# Mutating a nanobody against a Thiolapillus glycoside hydrolase

The target was a glycoside hydrolase family 73 protein from Thiolapillus sp., possibly a single domain of it.

Target sequence: MQEPNYVEKKPEPKLSKPGNPEAFTSFMFIAFGSWLTREGFDPKIVIAQSALETGWGRHTPGHNLFGIKSYHEDHMGTKKLVTTEVVNDREVHALAEFSSPNSFDASVRAYIHLIKHTRRYRHIMELLKGLPATAENAEKYITAVHDAGYSTDPKYVIKAMGCYNRVSSIIDSMVN

Starting nanobody, numbered sequentially rather than by an antibody scheme: EVQLVESGGGLVQAGGSLRLSCVASGIDISRIAMAWYRQPPGNERDWVATIYGKITYYADSVKGRFTVSRDNAKNTLYLQMNSLEPEDTATYYCWDYVYRIWGQGTLVTVSS

Modelled complex:
């Protein structure tokens, strides 16, 4: 057995019912919601994108929540895939990754890096900065990331907003 | 700067009780998820319990014996451990879900 043994008994709280929207949303919100909020995201949007990508957690190969080639594998100096950018960035992120208890953390960190720090997407965070977390502004965000090439699916915005509406209902019931 | 400091560990006989504390500074724990993990000697860290608002979750191995709670006025997370077993011997760590950092840990040794 290498380093990752029992890594964690499934994410905490446990992702116990793959494909179940309530279970997936609760898992994502507890594990990542406050982190995403601190990073400037509306967690409902990010969870909705992950729900669409994974079928509400039914399919998470390599603990990949977003269908992004793992930032950790491509950019954080995984021993298999090392690029100049990954090597240059790994000193800080590798330490954080090493200490993380959740095997999905790398996927969320990759999403954050993709949107905030790459040329394709970083303008989107600036355009929406300070706007309230409404469904209208969620759609603007999702449309902007789609237009920047996040997905080739021409129905991406419609599908992601469907997930957003379900995620929003679930989260509102958790916090109210 | 966010800091988490665990305390309350020690030696206790099987069947006994301990309460662990995790004092947080630089972050308001009342509005975020917090967790306890433990690392048995020679093993990986295992999840023990999570609290977010009024919601608590427990690993199966500690359900009914351990209670996670917090005191918002003291910005302190607690783990009440009852009916301790030798298998509970570990270094116990608190974890915050926002900055995703660990405390330094507090050792609990449960003797037969």

All structures and binding effects described here were computed, so experiments might show something different.

## Design 1: W95F

The W95F mutation in CDR3 was predicted to be harmful, and the starting nanobody remained the parent sequence. The binder's Trp95 had rested against the target's Pro101, a loop residue. The mutant could not be placed reliably on the target, but phenylalanine may have offered too small an aromatic face to cover the proline ring.

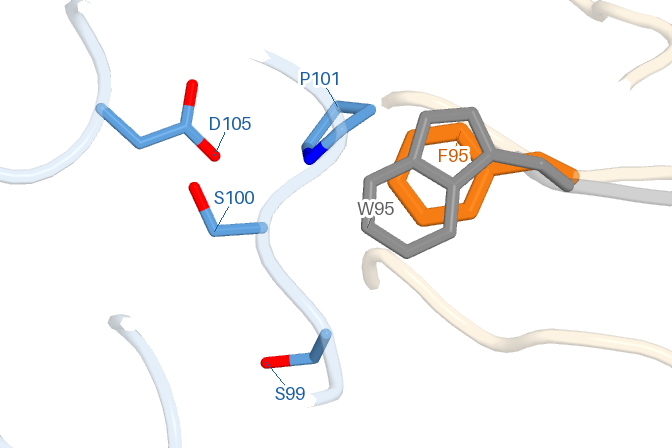
W95F, with the old side chain in gray, the new one in orange, and target residues Ser99, Ser100, Pro101 and Asp105 in blue. These views use one predicted model apiece and draw its polar contacts as dashes; the description keeps to bonds found in a majority of the models.

## Design 2: R100L

With R100L, predicted affinity decreased sharply, and the mutation was discarded. Arg100 in CDR3 had formed a salt bridge with the target's Asp105, hydrogen-bonded to the backbone of Ala31, and lain against Phe32 and Trp35. It also sat near the target's like-charged Arg109. Leucine's position was uncertain, but losing the polar interactions probably outweighed any relief from that repulsion.

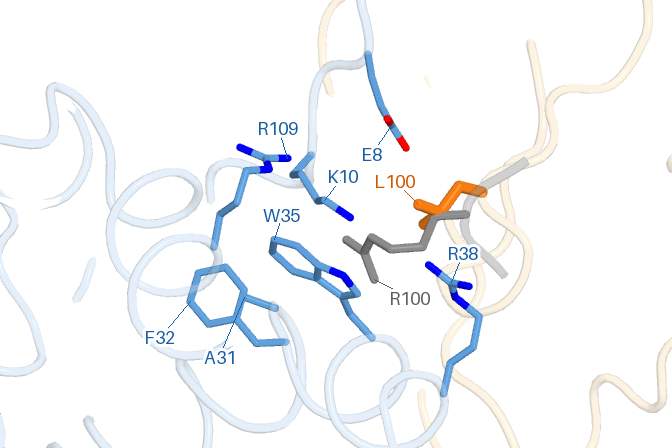
R100L, with target residues including Ala31, Phe32, Trp35 and Arg109.

## Design 3: Y57H

The design carrying Y57H was predicted to bind worse than the parent sequence and was set aside. Tyr57 in CDR2 had touched the target's Pro13. Histidine is smaller and more polar, so it may be a poorer partner for proline, although no dependable complex emerged to confirm this.

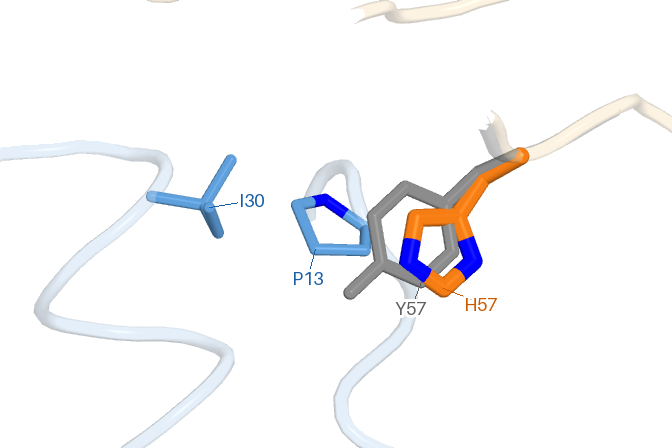
Y57H laid onto the parent's pose, with target residues Pro13 and Ile30.

## Design 4: Y52V

Y52V, also in CDR2, gave a predicted loss and was not kept. The binder's Tyr52 had leaned on Phe29 and Ile30, hydrophobic residues in a target helix. The mutant's binding mode was unresolved, but a short, branched valine plausibly could not reach as far across this patch.

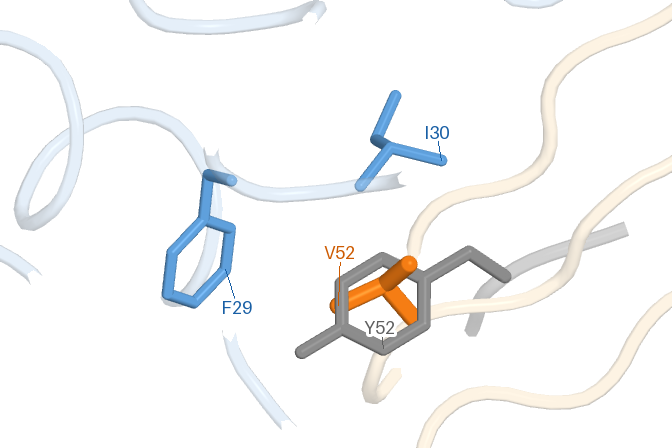
Y52V, with target residues Phe29 and Ile30.

## Design 5: Y99E

Y99E was expected to enhance affinity, and this design became the parent sequence. Tyr99 in CDR3 had simply rested against the target's Arg38, whereas the negatively charged glutamate formed a salt bridge with it.

The nanobody also shifted and engaged the target's Ser34: the binder's Ile32 touched it, while the Ala33 backbone and Tyr52 made hydrogen bonds to it. The predicted gain may therefore have come from both the charge pairing and the new fit.

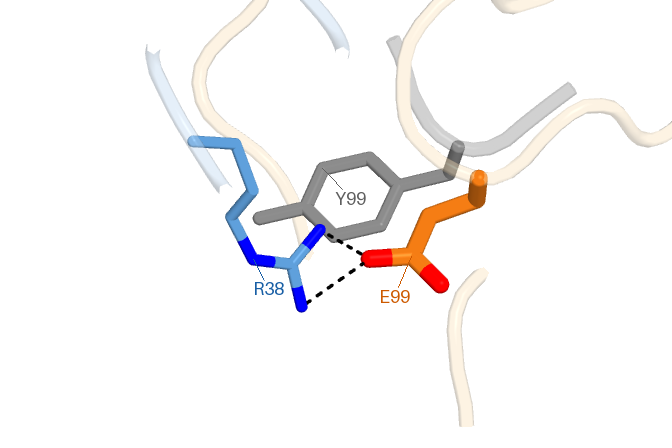
Y99E, with target residue Arg38.

## Design 6: Y52F

Adding Y52F to the new parent sequence decreased predicted affinity, so tyrosine stayed. In this background, the binder's Tyr52 contacted the target's Phe29, Ile30 and Ser34 and hydrogen-bonded to the serine. Phenylalanine, which lacks the hydroxyl, retained only the Phe29 contact. The hydrogen bond may have helped seat the ring in this particular pose.

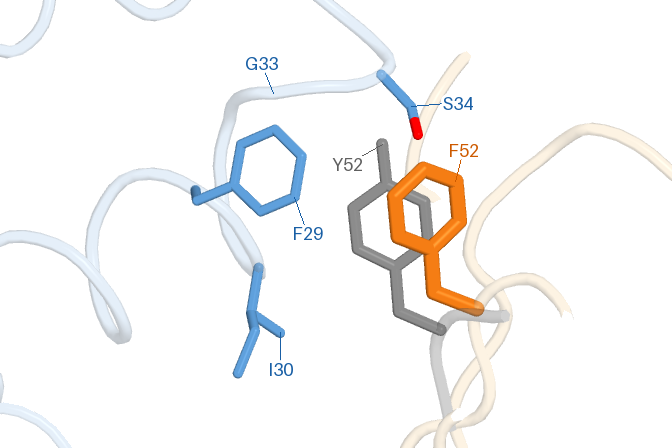
Y52F, with target residues Phe29, Ile30, Gly33 and Ser34.

## Design 7: Y52S

The Y52S design was predicted to bind far worse and was dropped. Serine kept a hydroxyl but removed the ring that had met the target's Phe29 and Ile30 and carried that hydroxyl out to Ser34. No trustworthy pose was found, though the result suggested that a hydroxyl on a short side chain could not stand in for tyrosine.

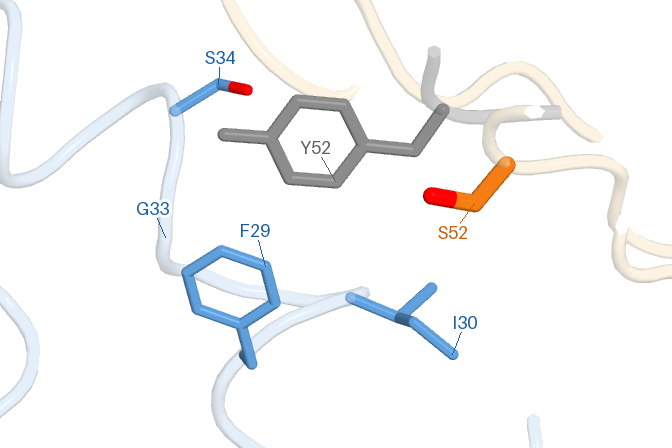
Y52S, with target residues Phe29, Ile30, Gly33 and Ser34.

## Design 8: R100M

R100M brought a large predicted loss, leaving the parent sequence unchanged. Methionine is long and flexible, like the part of the binder's Arg100 that could lie along the target's Phe32 and Trp35. However, it can neither pair with Asp105 nor donate a side-chain hydrogen bond to Ala31. That was the likely cost, although the mutant's contacts could not be established.

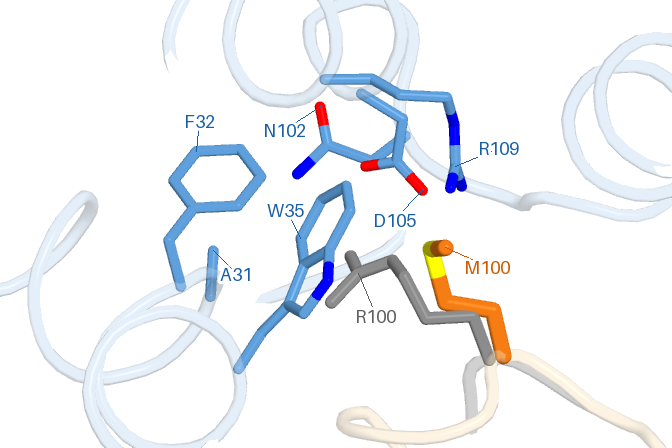
R100M laid onto the parent's pose, with target residues including Ala31, Phe32, Trp35 and Asp105.

## Design 9: V98A

With V98A, predicted affinity increased greatly, making V98A+Y99E the parent sequence. Val98 in CDR3 had touched the target's Ser34 and Arg38, while the smaller alanine touched only Ser34. The binder's Glu99 now lay against Arg38 in addition to pairing with its charge, and the binder's Arg100 was no longer close to the target's Arg109.

Valine may have crowded this helix, so that trimming it let the neighboring residues settle. Giving up a contact can be worthwhile when the surrounding interactions improve.

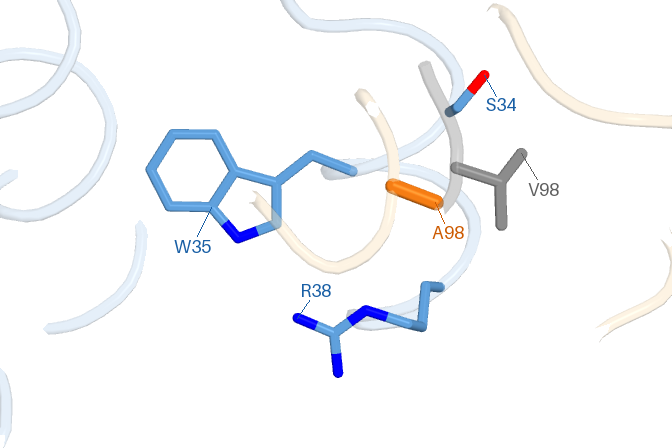
V98A, with target residues Ser34, Trp35 and Arg38.

## Design 10: R100I

R100I was expected to reduce affinity severely and was rejected. In the new parent sequence, the binder's Arg100 still engaged the target's Ala31, Phe32, Trp35 and Asp105, now without the nearby like charge. Isoleucine thus presumably sacrificed the polar interactions with little repulsion left to relieve. The mutant's placement remained uncertain.

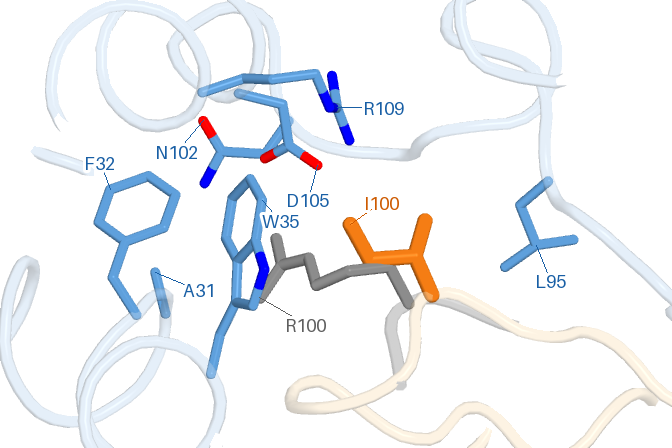
R100I laid onto the parent's pose, with target residues including Ala31, Phe32, Trp35 and Asp105.

## Design 11: R100F

The R100F mutation was predicted to be very harmful, and arginine was retained. An aromatic ring might seem a natural partner for the target's Phe32 and Trp35, but it cannot reproduce arginine's bonds to Asp105 and the Ala31 backbone. Without a reliable complex, it was unclear whether the ring fitted the site at all.

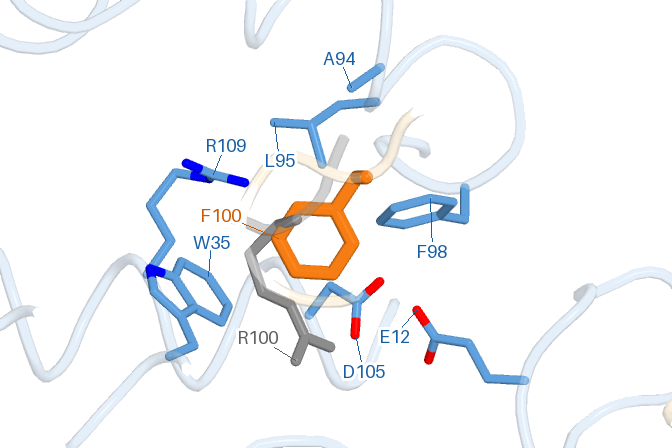
R100F, with target residues including Trp35, Phe98, Asp105 and Arg109.

## Design 12: Y97F

Y97F produced a predicted loss and was not carried forward. Tyr97 in CDR3 had contacted the target's Ile30 and Ala31. With phenylalanine, the nanobody shifted and only the Ala31 contact survived at this position. The hydroxyl had shown no hydrogen bond to the target, so the contacts did not explain why removing it moved the binder.

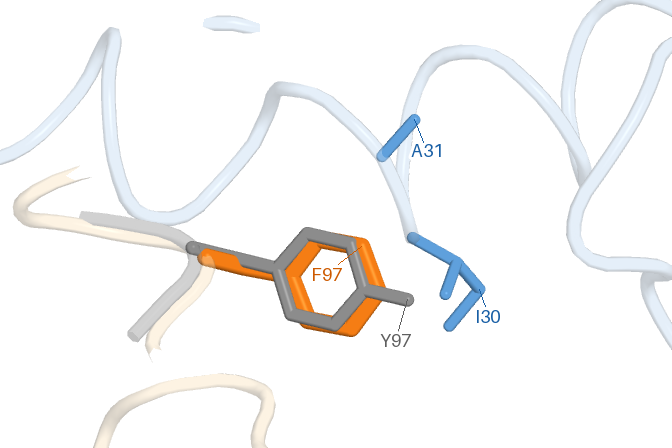
Y97F, with target residues Ile30 and Ala31.

## Design 13: I101P

The I101P design was predicted to bind much worse, so the parent sequence stood. Ile101 in CDR3 had made no consistent contact with the target, and the mutant had no well-defined pose, so contacts offered no explanation. Proline restricts the backbone and removes an amide hydrogen, which may have distorted the stretch between the binder's interface residues Arg100 and Trp102.

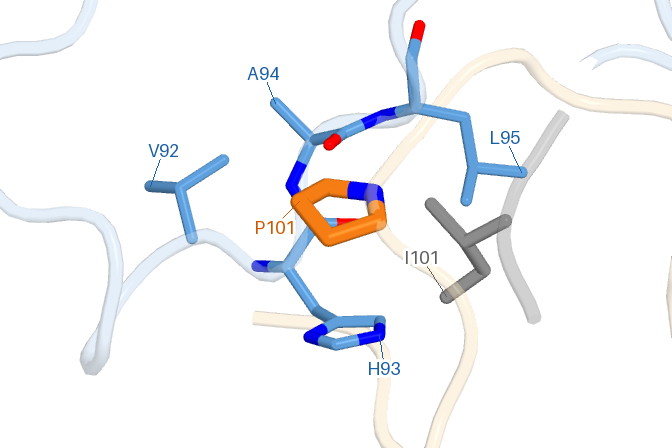
I101P laid onto the parent's pose, with target residues Val92, His93, Ala94 and Leu95.

## Design 14: R100V

Predicted affinity fell steeply with R100V, which was discarded. Valine is short and uncharged, poorly suited to lying along the target's Phe32 and Trp35 and unable to form a salt bridge with Asp105. Its contacts could not be assigned, but the outcome matched those of leucine, methionine, isoleucine and phenylalanine, suggesting that hydrophobic contact alone was insufficient here.

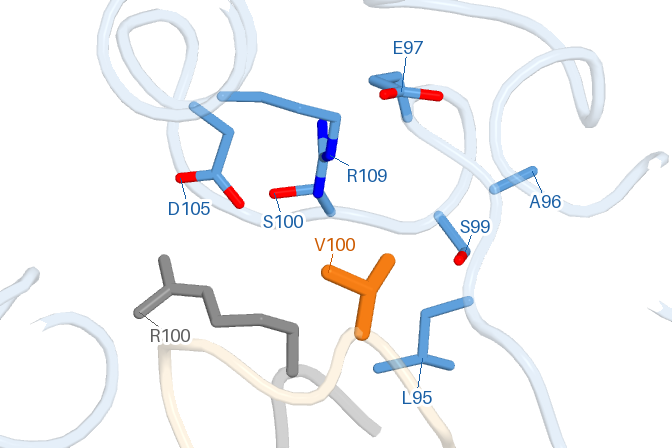
R100V laid onto the parent's pose, with target residues including Ser99, Ser100, Asp105 and Arg109.

## Design 15: Y52H

Y52H was expected to reduce affinity and was not adopted. The binder's Tyr52 had covered the target's Phe29 and Ile30, whereas histidine met only Phe29 and the nanobody changed position. A smaller, more polar ring probably matched this hydrophobic patch less well.

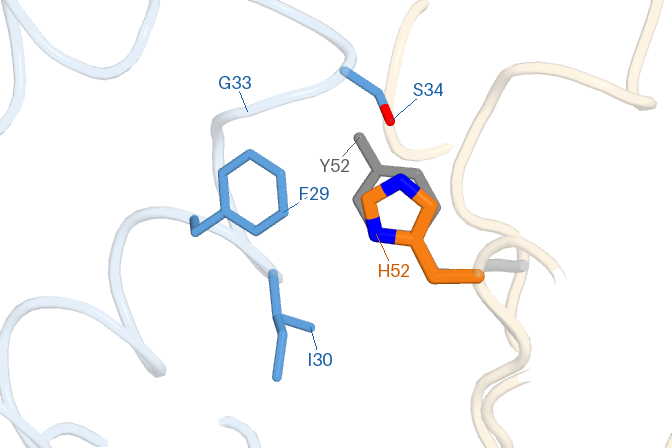
Y52H, with target residues Phe29, Ile30, Gly33 and Ser34.

## Design 16: Y52F

Y52F, this time in the V98A+Y99E background, was predicted to be harmless but brought no gain, and the parent sequence was kept. Phenylalanine preserved tyrosine's contacts with the target's Phe29 and Ile30.

In design 6, the same mutation had removed a hydrogen bond to the target's Ser34. The binder's Tyr52 no longer made that bond in this parent, which may be why its hydroxyl had become dispensable. A mutation's effect can depend on the sequence in which it is made.

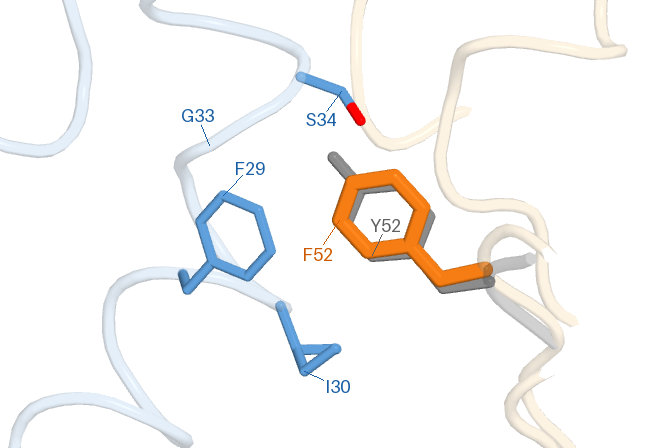
Y52F, with target residues Phe29, Ile30, Gly33 and Ser34.

## The resulting nanobody

The best design overall was V98A+Y99E, from design 9. It was predicted to bind far better than the starting nanobody, and its interface was modelled with confidence.

Final sequence: EVQLVESGGGLVQAGGSLRLSCVASGIDISRIAMAWYRQPPGNERDWVATIYGKITYYADSVKGRFTVSRDNAKNTLYLQMNSLEPEDTATYYCWDYAERIWGQGTLVTVSS

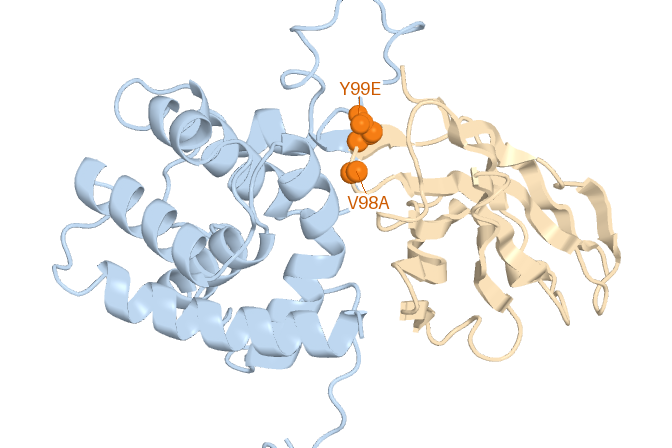
The whole final complex, with the target in pale blue, the binder in pale orange, and the mutated side chains Ala98 and Glu99 as orange spheres.

## What this target wants from a binder

The predictions favored a CDR3 that complemented the target's helical surface from Phe29 to Arg38 in both shape and charge. At binder position 98, a small alanine beside the target's Ser34 was preferred to valine. At position 99, glutamate paired with the target's Arg38. At position 100, arginine linked the Ala31 backbone, Phe32, Trp35 and Asp105, and every hydrophobic replacement tried gave a large predicted loss.

Around this core, the predictions favored large aromatic side chains. Binder position 52 suited tyrosine against the target's Phe29 and Ile30, with phenylalanine tolerated in the final background. Tyrosine was preferred to histidine at position 57, which finally contacted the target's Pro11, Glu12, Pro13 and Ile30, and to phenylalanine at position 97. Tryptophan was preferred at position 95, where it joined the binder's framework residues Tyr37 and Trp102 around the target's Pro101. The binder's Trp102 also hydrogen-bonded to the target's Ser99 backbone, and its Ile55 touched Met174, but neither position was varied.

The changes to avoid, according to the predictions, were exchanging the binder's Arg100 for a hydrophobic residue, putting a small side chain or histidine at position 52, shrinking the other aromatic side chains tested, and introducing proline at position 101.